Biochemist: The target is Immunity protein 30 from Dysgonomonas macrotermitis.

Target sequence: MTIEELINEYKQMTYVCSLIDYADMETVEQNNQAVNRMYEIIELIRNRKEKDEILEFSKLLDIEENRTDIWVAVQILEMLEVDNDTEEKALRIIKKDAETSTGMKYWLEDYSRKKDL

Starting minibinder: MYFFQVLYNLDNAIDKVLSEMKEKGSDSEEVKKLIEELYDEVMDILEEGFTEEELKRMQEVMMEKYKEMMDIINR

Co-folded model of the target and the binder:
Amino acid sequence: MTIEELINEYKQMTYVCSLIDYADMETVEQNNQAVNRMYEIIELIRNRKEKDEILEFSKLLDIEENRTDIWVAVQILEMLEVDNDTEEKALRIIKKDAETSTGMKYWLEDYSRKKDL
Amino acid sequence: MYFFQVLYNLDNAIDKVLSEMKEKGSDSEEVKKLIEELYDEVMDILEEGFTEEELKRMQEVMMEKYKEMMDIINR
Repeated sequence: MTIEELINEYKQMTYVCSLIDYADMETVEQNNQAVNRMYEIIELIRNRKEKDEILEFSKLLDIEENRTDIWVAVQILEMLEVDNDTEEKALRIIKKDAETSTGMKYWLEDYSRKKDL
Repeated sequence: MYFFQVLYNLDNAIDKVLSEMKEKGSDSEEVKKLIEELYDEVMDILEEGFTEEELKRMQEVMMEKYKEMMDIINR
């Protein structure tokens, strides 16, 4: 698959996640499957080790629709080696979200402890 | 299931329960269904093999919101 196809599928997966209804187990299961695929996509990108593809994928940090920037920011920091500018942008998105999201706050605390930040 | 996914979804699921309790009352069928689904998700998380430290973070999310949930349920 091309990097463009992987990025388009990733965006489709964040859309699927956005449809979650916590009273409907089918949508919860669809969310689980979509998140699995998102991690598979980023693992494929990581294993190909193409800097241009990583930079192209990182442009998803600019897409707020379906909270795509949030998912990408977390997964980039977990899975990819990125330049300092990309890392700083991802952390800025996460820190802003952590001001209102308890889940993100605790994820960021755990991430920071592992990185001695 | 992944650590971030679980933290994020627990936080959002509990917020949905709180929102529906405020709108429809704590004894509504929609709230009961949401709480049942939340319980089932917690049981699935316990089976996933997360580390003790990861489970502690998930517990911290739940505990921070627990007091608000109990206040609504006891009304």

Structural biologist: All structures and binding effects here are computed predictions, not laboratory measurements.

Biochemist: What does Ile14Leu + Met63Tyr do to the binder?

Structural biologist: Predicted affinity rises, making this the incumbent, our best design so far. Position 14, in the first helix, has no stable target contact either way. Met63, in the third, has none either, but Tyr63 lies against the target's Tyr22 and Met25. The ring plausibly buries more surface, although the pose also shifts and neither change is tested alone.

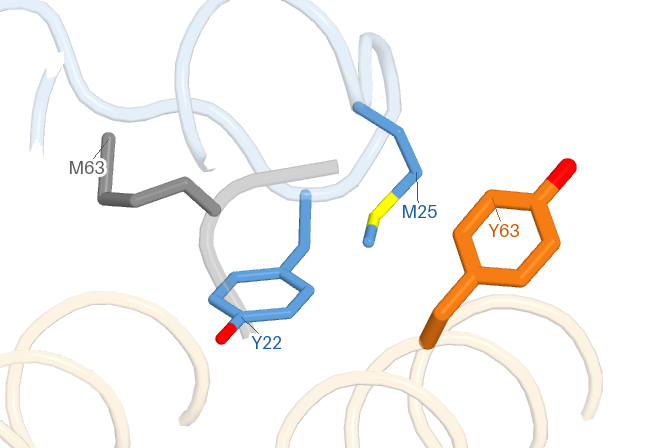
Met63Tyr near target Tyr22 and Met25, with the old binder overlaid on the new pose, the old side chain gray, the new orange and target residues blue. Here and below, any dashes link polar atoms that lie close in one sampled model; the description keeps to bonds found in a majority of the models.

Biochemist: And Asn9Leu + Met43Ala?

Structural biologist: That mutant is predicted to bind far more weakly. Asn9, in the first helix, hydrogen-bonds to target Tyr22 and Asn31; leucine still touches Ile20 and Tyr22 but cannot make those bonds. In the second helix, Ala43 loses methionine's contact with target Tyr106.

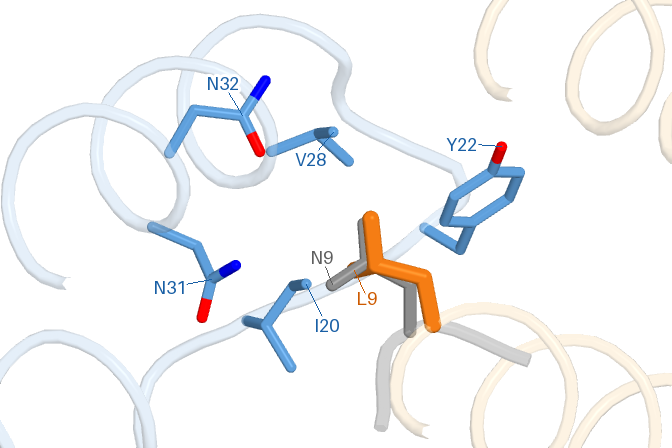
Asn9Leu with target Ile20, Tyr22, Val28, Asn31 and Asn32.

Biochemist: How about Asn9Asp + Tyr66Asn?

Structural biologist: It is expected to hurt. Asp9 keeps both hydrogen bonds, though it leaves target Ile20. Tyr66, in the third helix, covers target Tyr22 and Ala23, while the smaller asparagine reaches only Tyr22. Reduced packing may be the cost.

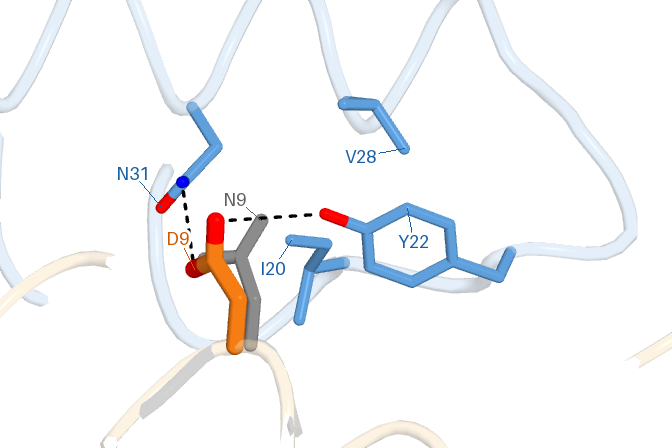
Asn9Asp with target Ile20, Tyr22, Val28 and Asn31.

Biochemist: Asn9Pro + Tyr66Lys?

Structural biologist: Predicted affinity falls sharply, and the placement is too uncertain to describe new contacts. Proline lacks asparagine's hydrogen-bonding groups and tends to disrupt helices, while lysine removes an aromatic ring; either could contribute.

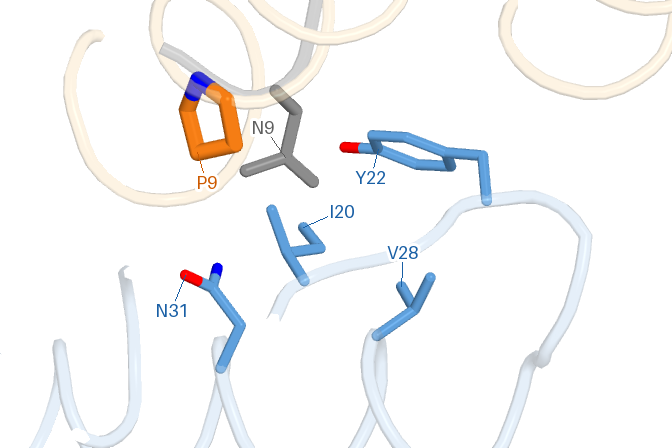
Asn9Pro with target Ile20, Tyr22, Val28 and Asn31.

Biochemist: What happens with Asp11Glu + Leu46Phe?

Structural biologist: Weaker binding is predicted. Asp11, in the first helix, hydrogen-bonds to target Ser101 and the Gly103 backbone. Glutamate keeps both and adds the Thr102 backbone, while Phe46, in the second helix, reaches target Tyr22 where leucine had no lasting partner. However, the binder sits differently, so these local gains do not explain the result.

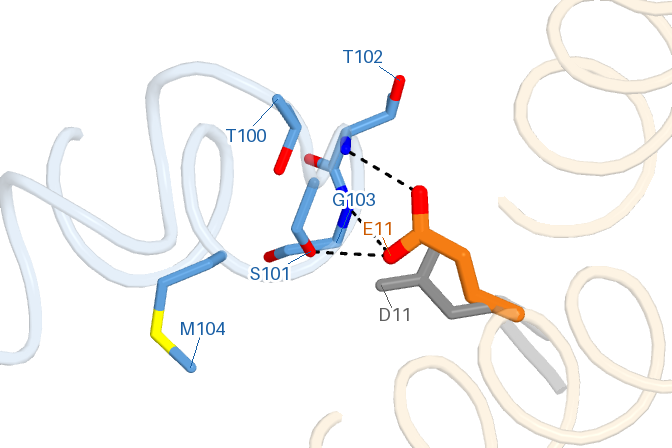
Asp11Glu with target Thr100, Ser101, Thr102, Gly103 and Met104.

Biochemist: And Asp11Ser + Tyr63Phe?

Structural biologist: Predicted affinity falls. Ser11 bonds to the target backbone at Thr102 and Gly103 but gives up Ser101 and the negative charge. Phe63 retains target Tyr22 and Met25 and adds Ala23, so I suspect position 11, without proof.

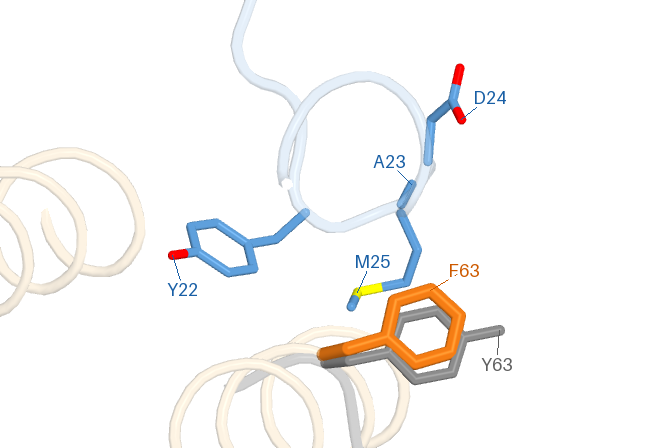
Tyr63Phe with target Tyr22, Ala23, Asp24 and Met25.

Biochemist: What about Asn9Ala + Tyr66Ile?

Structural biologist: This is expected to hurt badly. Both new side chains touch only target Tyr22: Ala9 loses Ile20 and the hydrogen bonds, and Ile66 loses Ala23. Together with leucine and proline, alanine suggests that position 9 needs a polar group.

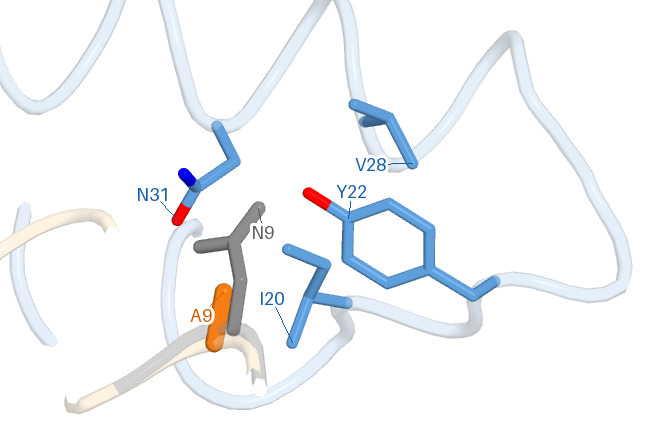
Asn9Ala with target Ile20, Tyr22, Val28 and Asn31.

Biochemist: Asn9Asp + Phe50Arg?

Structural biologist: The mutant is predicted to bind more tightly and becomes the incumbent. Asp9 keeps the hydrogen bond to target Tyr22 but loses Asn31 and Ile20. Phe50, in a binder loop, has no settled contact, whereas arginine hydrogen-bonds to target Tyr106 and forms a salt bridge with Asp110, despite the positive Arg113 and Lys114 nearby. Arginine is the likelier contributor, though no mutant isolates it.

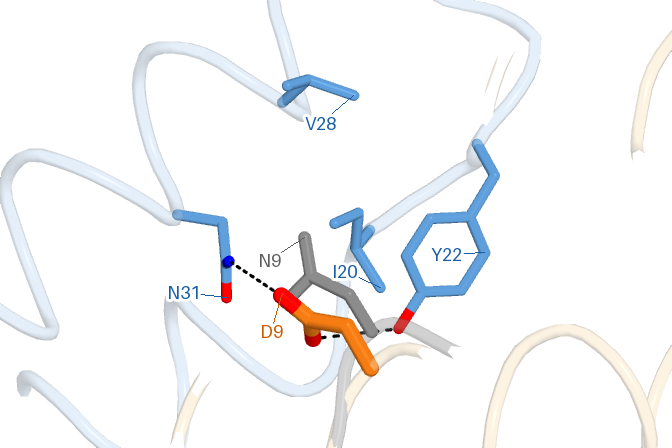
Asn9Asp with target Ile20, Tyr22, Val28 and Asn31.

Biochemist: What does Asp11Asn + Arg50Phe give?

Structural biologist: A steep fall in predicted affinity. Phe50 forfeits the salt bridge and hydrogen bond. The incumbent's Asp11 bonds to the backbone of target Gly103 and Met104, while Asn11 merely rests against Ser101. Those residues begin a helix, where exposed backbone NH groups generally welcome a negative charge. Two polar anchors go at once, so their shares are unclear.

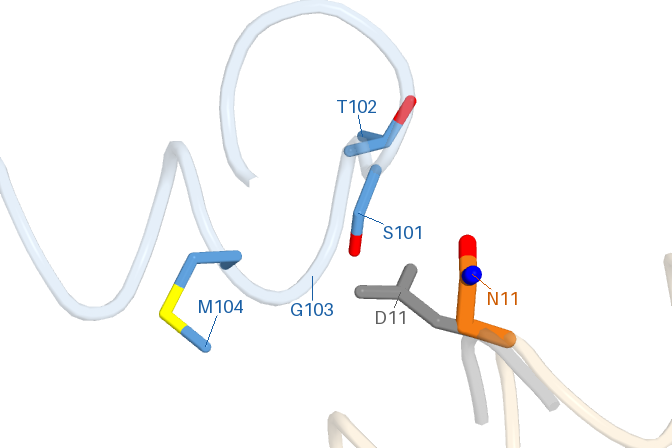
Asp11Asn with target Ser101, Thr102, Gly103 and Met104.

Biochemist: And Lys16Arg + Lys67Ala?

Structural biologist: Predicted affinity is essentially unchanged, so the incumbent stays. Arg16, in the first helix, keeps lysine's contact with target Tyr22 and adds packing and a backbone hydrogen bond at Ile20. Ala67, in the third, lets go of target Ala23. The effects may cancel, or both may be minor.

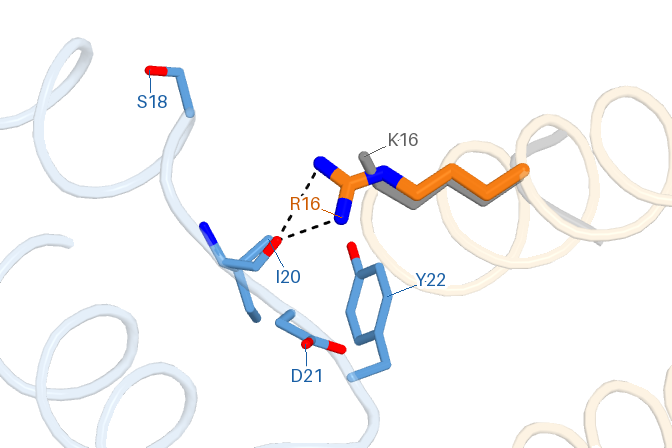
Lys16Arg with target Ser18, Ile20, Asp21 and Tyr22.

Biochemist: How does Leu7His + Asp11Phe fare?

Structural biologist: It is predicted to bind more weakly. Leu7, in the first helix, fits against target Gly103, Tyr106 and Trp107; histidine bonds to the Gly103 backbone but leaves both rings. Phe11 touches target Thr102, Gly103 and Tyr106 without aspartate's hydrogen bonds. The nonpolar and polar roles seem better the original way round.

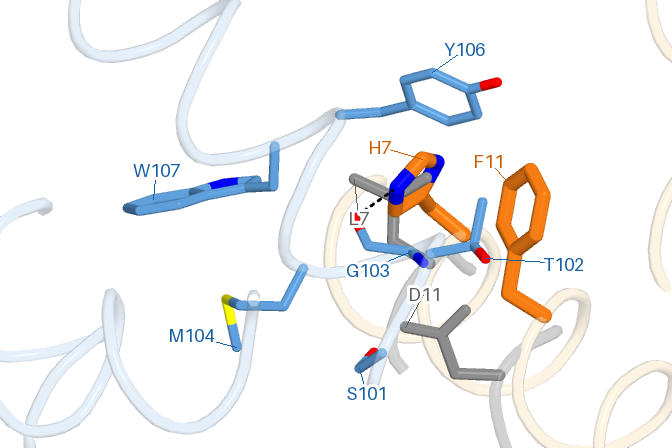
Leu7His and Asp11Phe with target Ser101, Thr102, Gly103, Met104, Tyr106 and Trp107.

Biochemist: Met1Gln + Met43Ser?

Structural biologist: Predicted binding holds about level, and neither change is kept. The binder's terminal Met1 only grazes target Asn32 and Asn36; Gln1 meets target Tyr39, while the binder's Tyr2 loses its contacts. Ser43 drops target Tyr106, which suggests that contact is dispensable and points to position 9 in the earlier Asn9Leu + Met43Ala mutant.

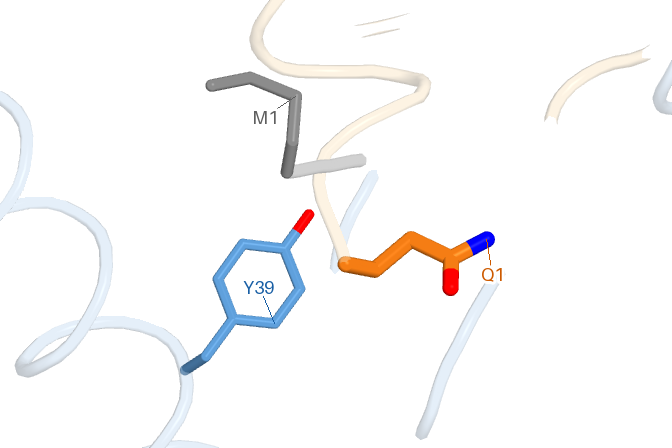
Met1Gln near target Tyr39, with the old binder overlaid on the new pose.

Biochemist: What about Ala13Val + Met43Leu?

Structural biologist: Predicted affinity drops. Position 13, in the first helix, still touches target Tyr22, and position 43 still touches Tyr106, so their partners offer no explanation. Elsewhere, the binder's Asn12 loses its hydrogen bond to Tyr22, and Asp11 trades target Met104 for Ser101. The bulkier valine may nudge the helix.

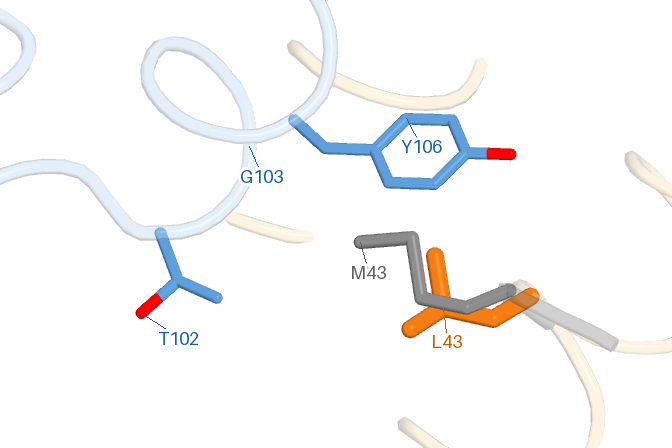
Met43Leu with target Thr102, Gly103 and Tyr106.

Biochemist: And Met1Leu + Met62Leu?

Structural biologist: It is expected to help, and this becomes the incumbent. Leu1 just brushes target Asn36, and Leu62, in the third helix, sits against target Tyr22 as methionine does. Those contacts hardly account for the gain. A salt bridge does appear between the binder's Asp15 and target Arg67, perhaps through a small repositioning.

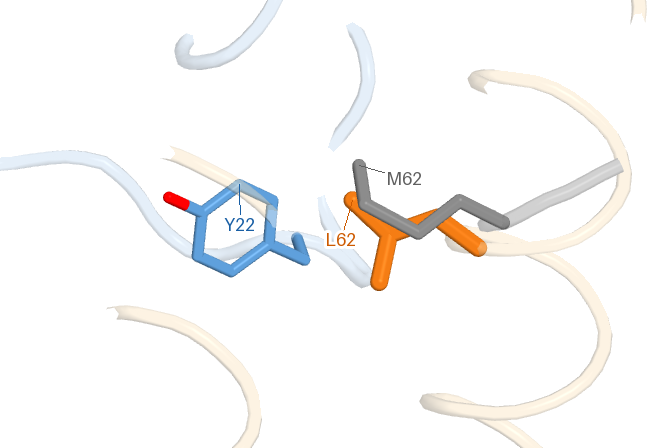
Met62Leu with target Tyr22.

Biochemist: Phe3Tyr + Asn12Val?

Structural biologist: The prediction is weaker binding. Phe3, in the first helix, lies against target Tyr106 and Trp107; tyrosine exchanges Tyr106 for Asp110. Val12 touches target Tyr22 and Arg67 but lacks asparagine's hydrogen bond to Tyr22, and the Asp15 salt bridge disappears. Lost polar pairing may be responsible.

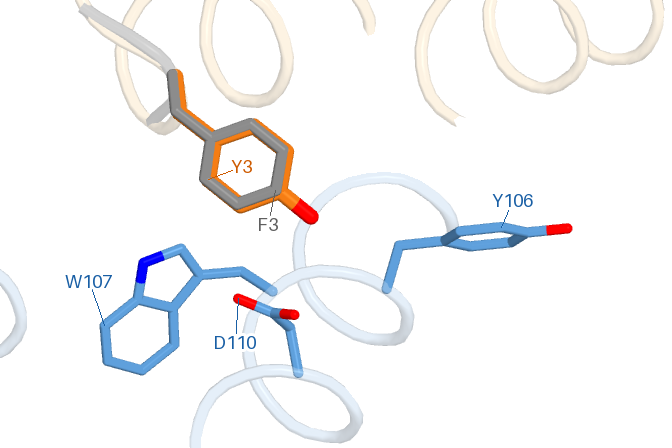
Phe3Tyr with target Tyr106, Trp107 and Asp110.

Biochemist: What comes of Phe3Ala + Gln5Phe?

Structural biologist: Predicted affinity falls a long way. Ala3 reaches neither of the target's rings at Tyr106 and Trp107. Phe5, also in the first helix, keeps target Val35 and adds Trp71, but replaces glutamine's hydrogen bond to Asn32 with simple packing. The new ring apparently cannot make up for these losses.

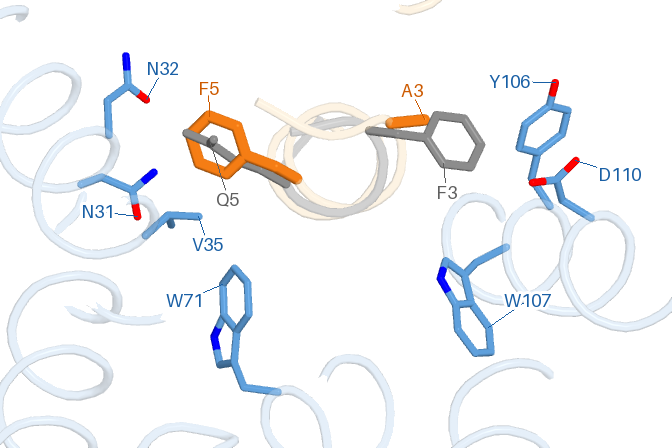
Phe3Ala and Gln5Phe with target Asn31, Asn32, Val35, Trp71, Tyr106, Trp107 and Asp110.

Biochemist: And Arg50His + Tyr66Trp?

Structural biologist: That is expected to hurt. His50 hydrogen-bonds to target Tyr106 but, being shorter and mostly neutral, makes no salt bridge with Asp110. Trp66 covers target Tyr22 and Ala23 just as tyrosine does. The binder's Asp15 also loses target Arg67, so missing charge pairs are a plausible cause.

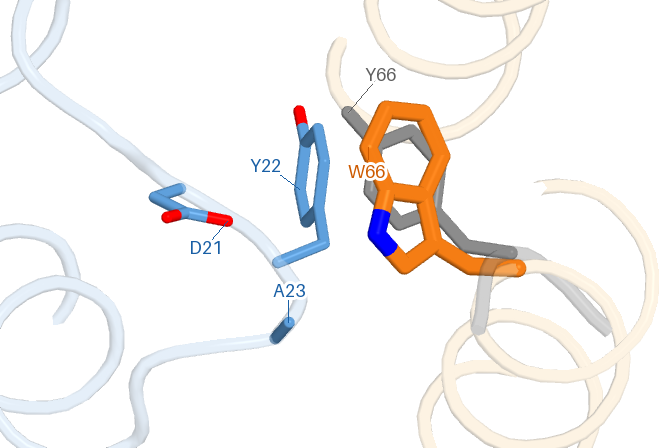
Tyr66Trp with target Asp21, Tyr22 and Ala23.

Biochemist: Which design comes out best overall?

Structural biologist: The incumbent carrying Met1Leu + Asn9Asp + Ile14Leu + Phe50Arg + Met62Leu + Met63Tyr. It is predicted to bind far more tightly than the start, with a confidently modelled interface.

Final sequence: LYFFQVLYDLDNALDKVLSEMKEKGSDSEEVKKLIEELYDEVMDILEEGRTEEELKRMQEVLYEKYKEMMDIINR

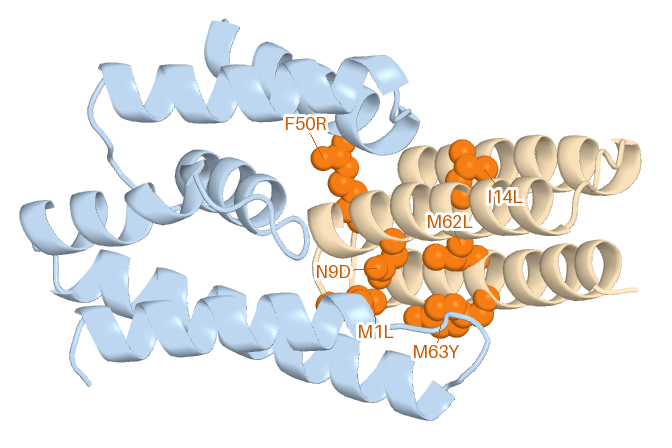
The final complex, with the target pale blue, the binder pale orange and side chains that differ from the start as orange spheres.

Biochemist: So what does this target want from a binder?

Structural biologist: The predictions favor a first helix that presents Phe3, Phe4, Leu7 and Tyr8 to the hydrophobic surface around target Trp71, Tyr106 and Trp107, although positions 4 and 8 are never varied. Beside them, they favor Asp11 at the target's Gly103 and Met104 backbone, Gln5 at Asn32, and hydrogen-bonding side chains at binder positions 9 and 12 facing Tyr22.

The binder's Leu62, Tyr63 and Tyr66 surround that same target tyrosine with leucine and ring surfaces, while Arg50 and Asp15 pair with target Asp110 and Arg67. Binder positions 1, 16, 43 and 67 look more forgiving, at least for some substitutions.

The predictions argue against nonpolar residues or proline at 9, replacing Asp11, shrinking Phe3 or Tyr66, and removing the charge at 50. Since every mutant pairs two changes, these single-position preferences remain inferences.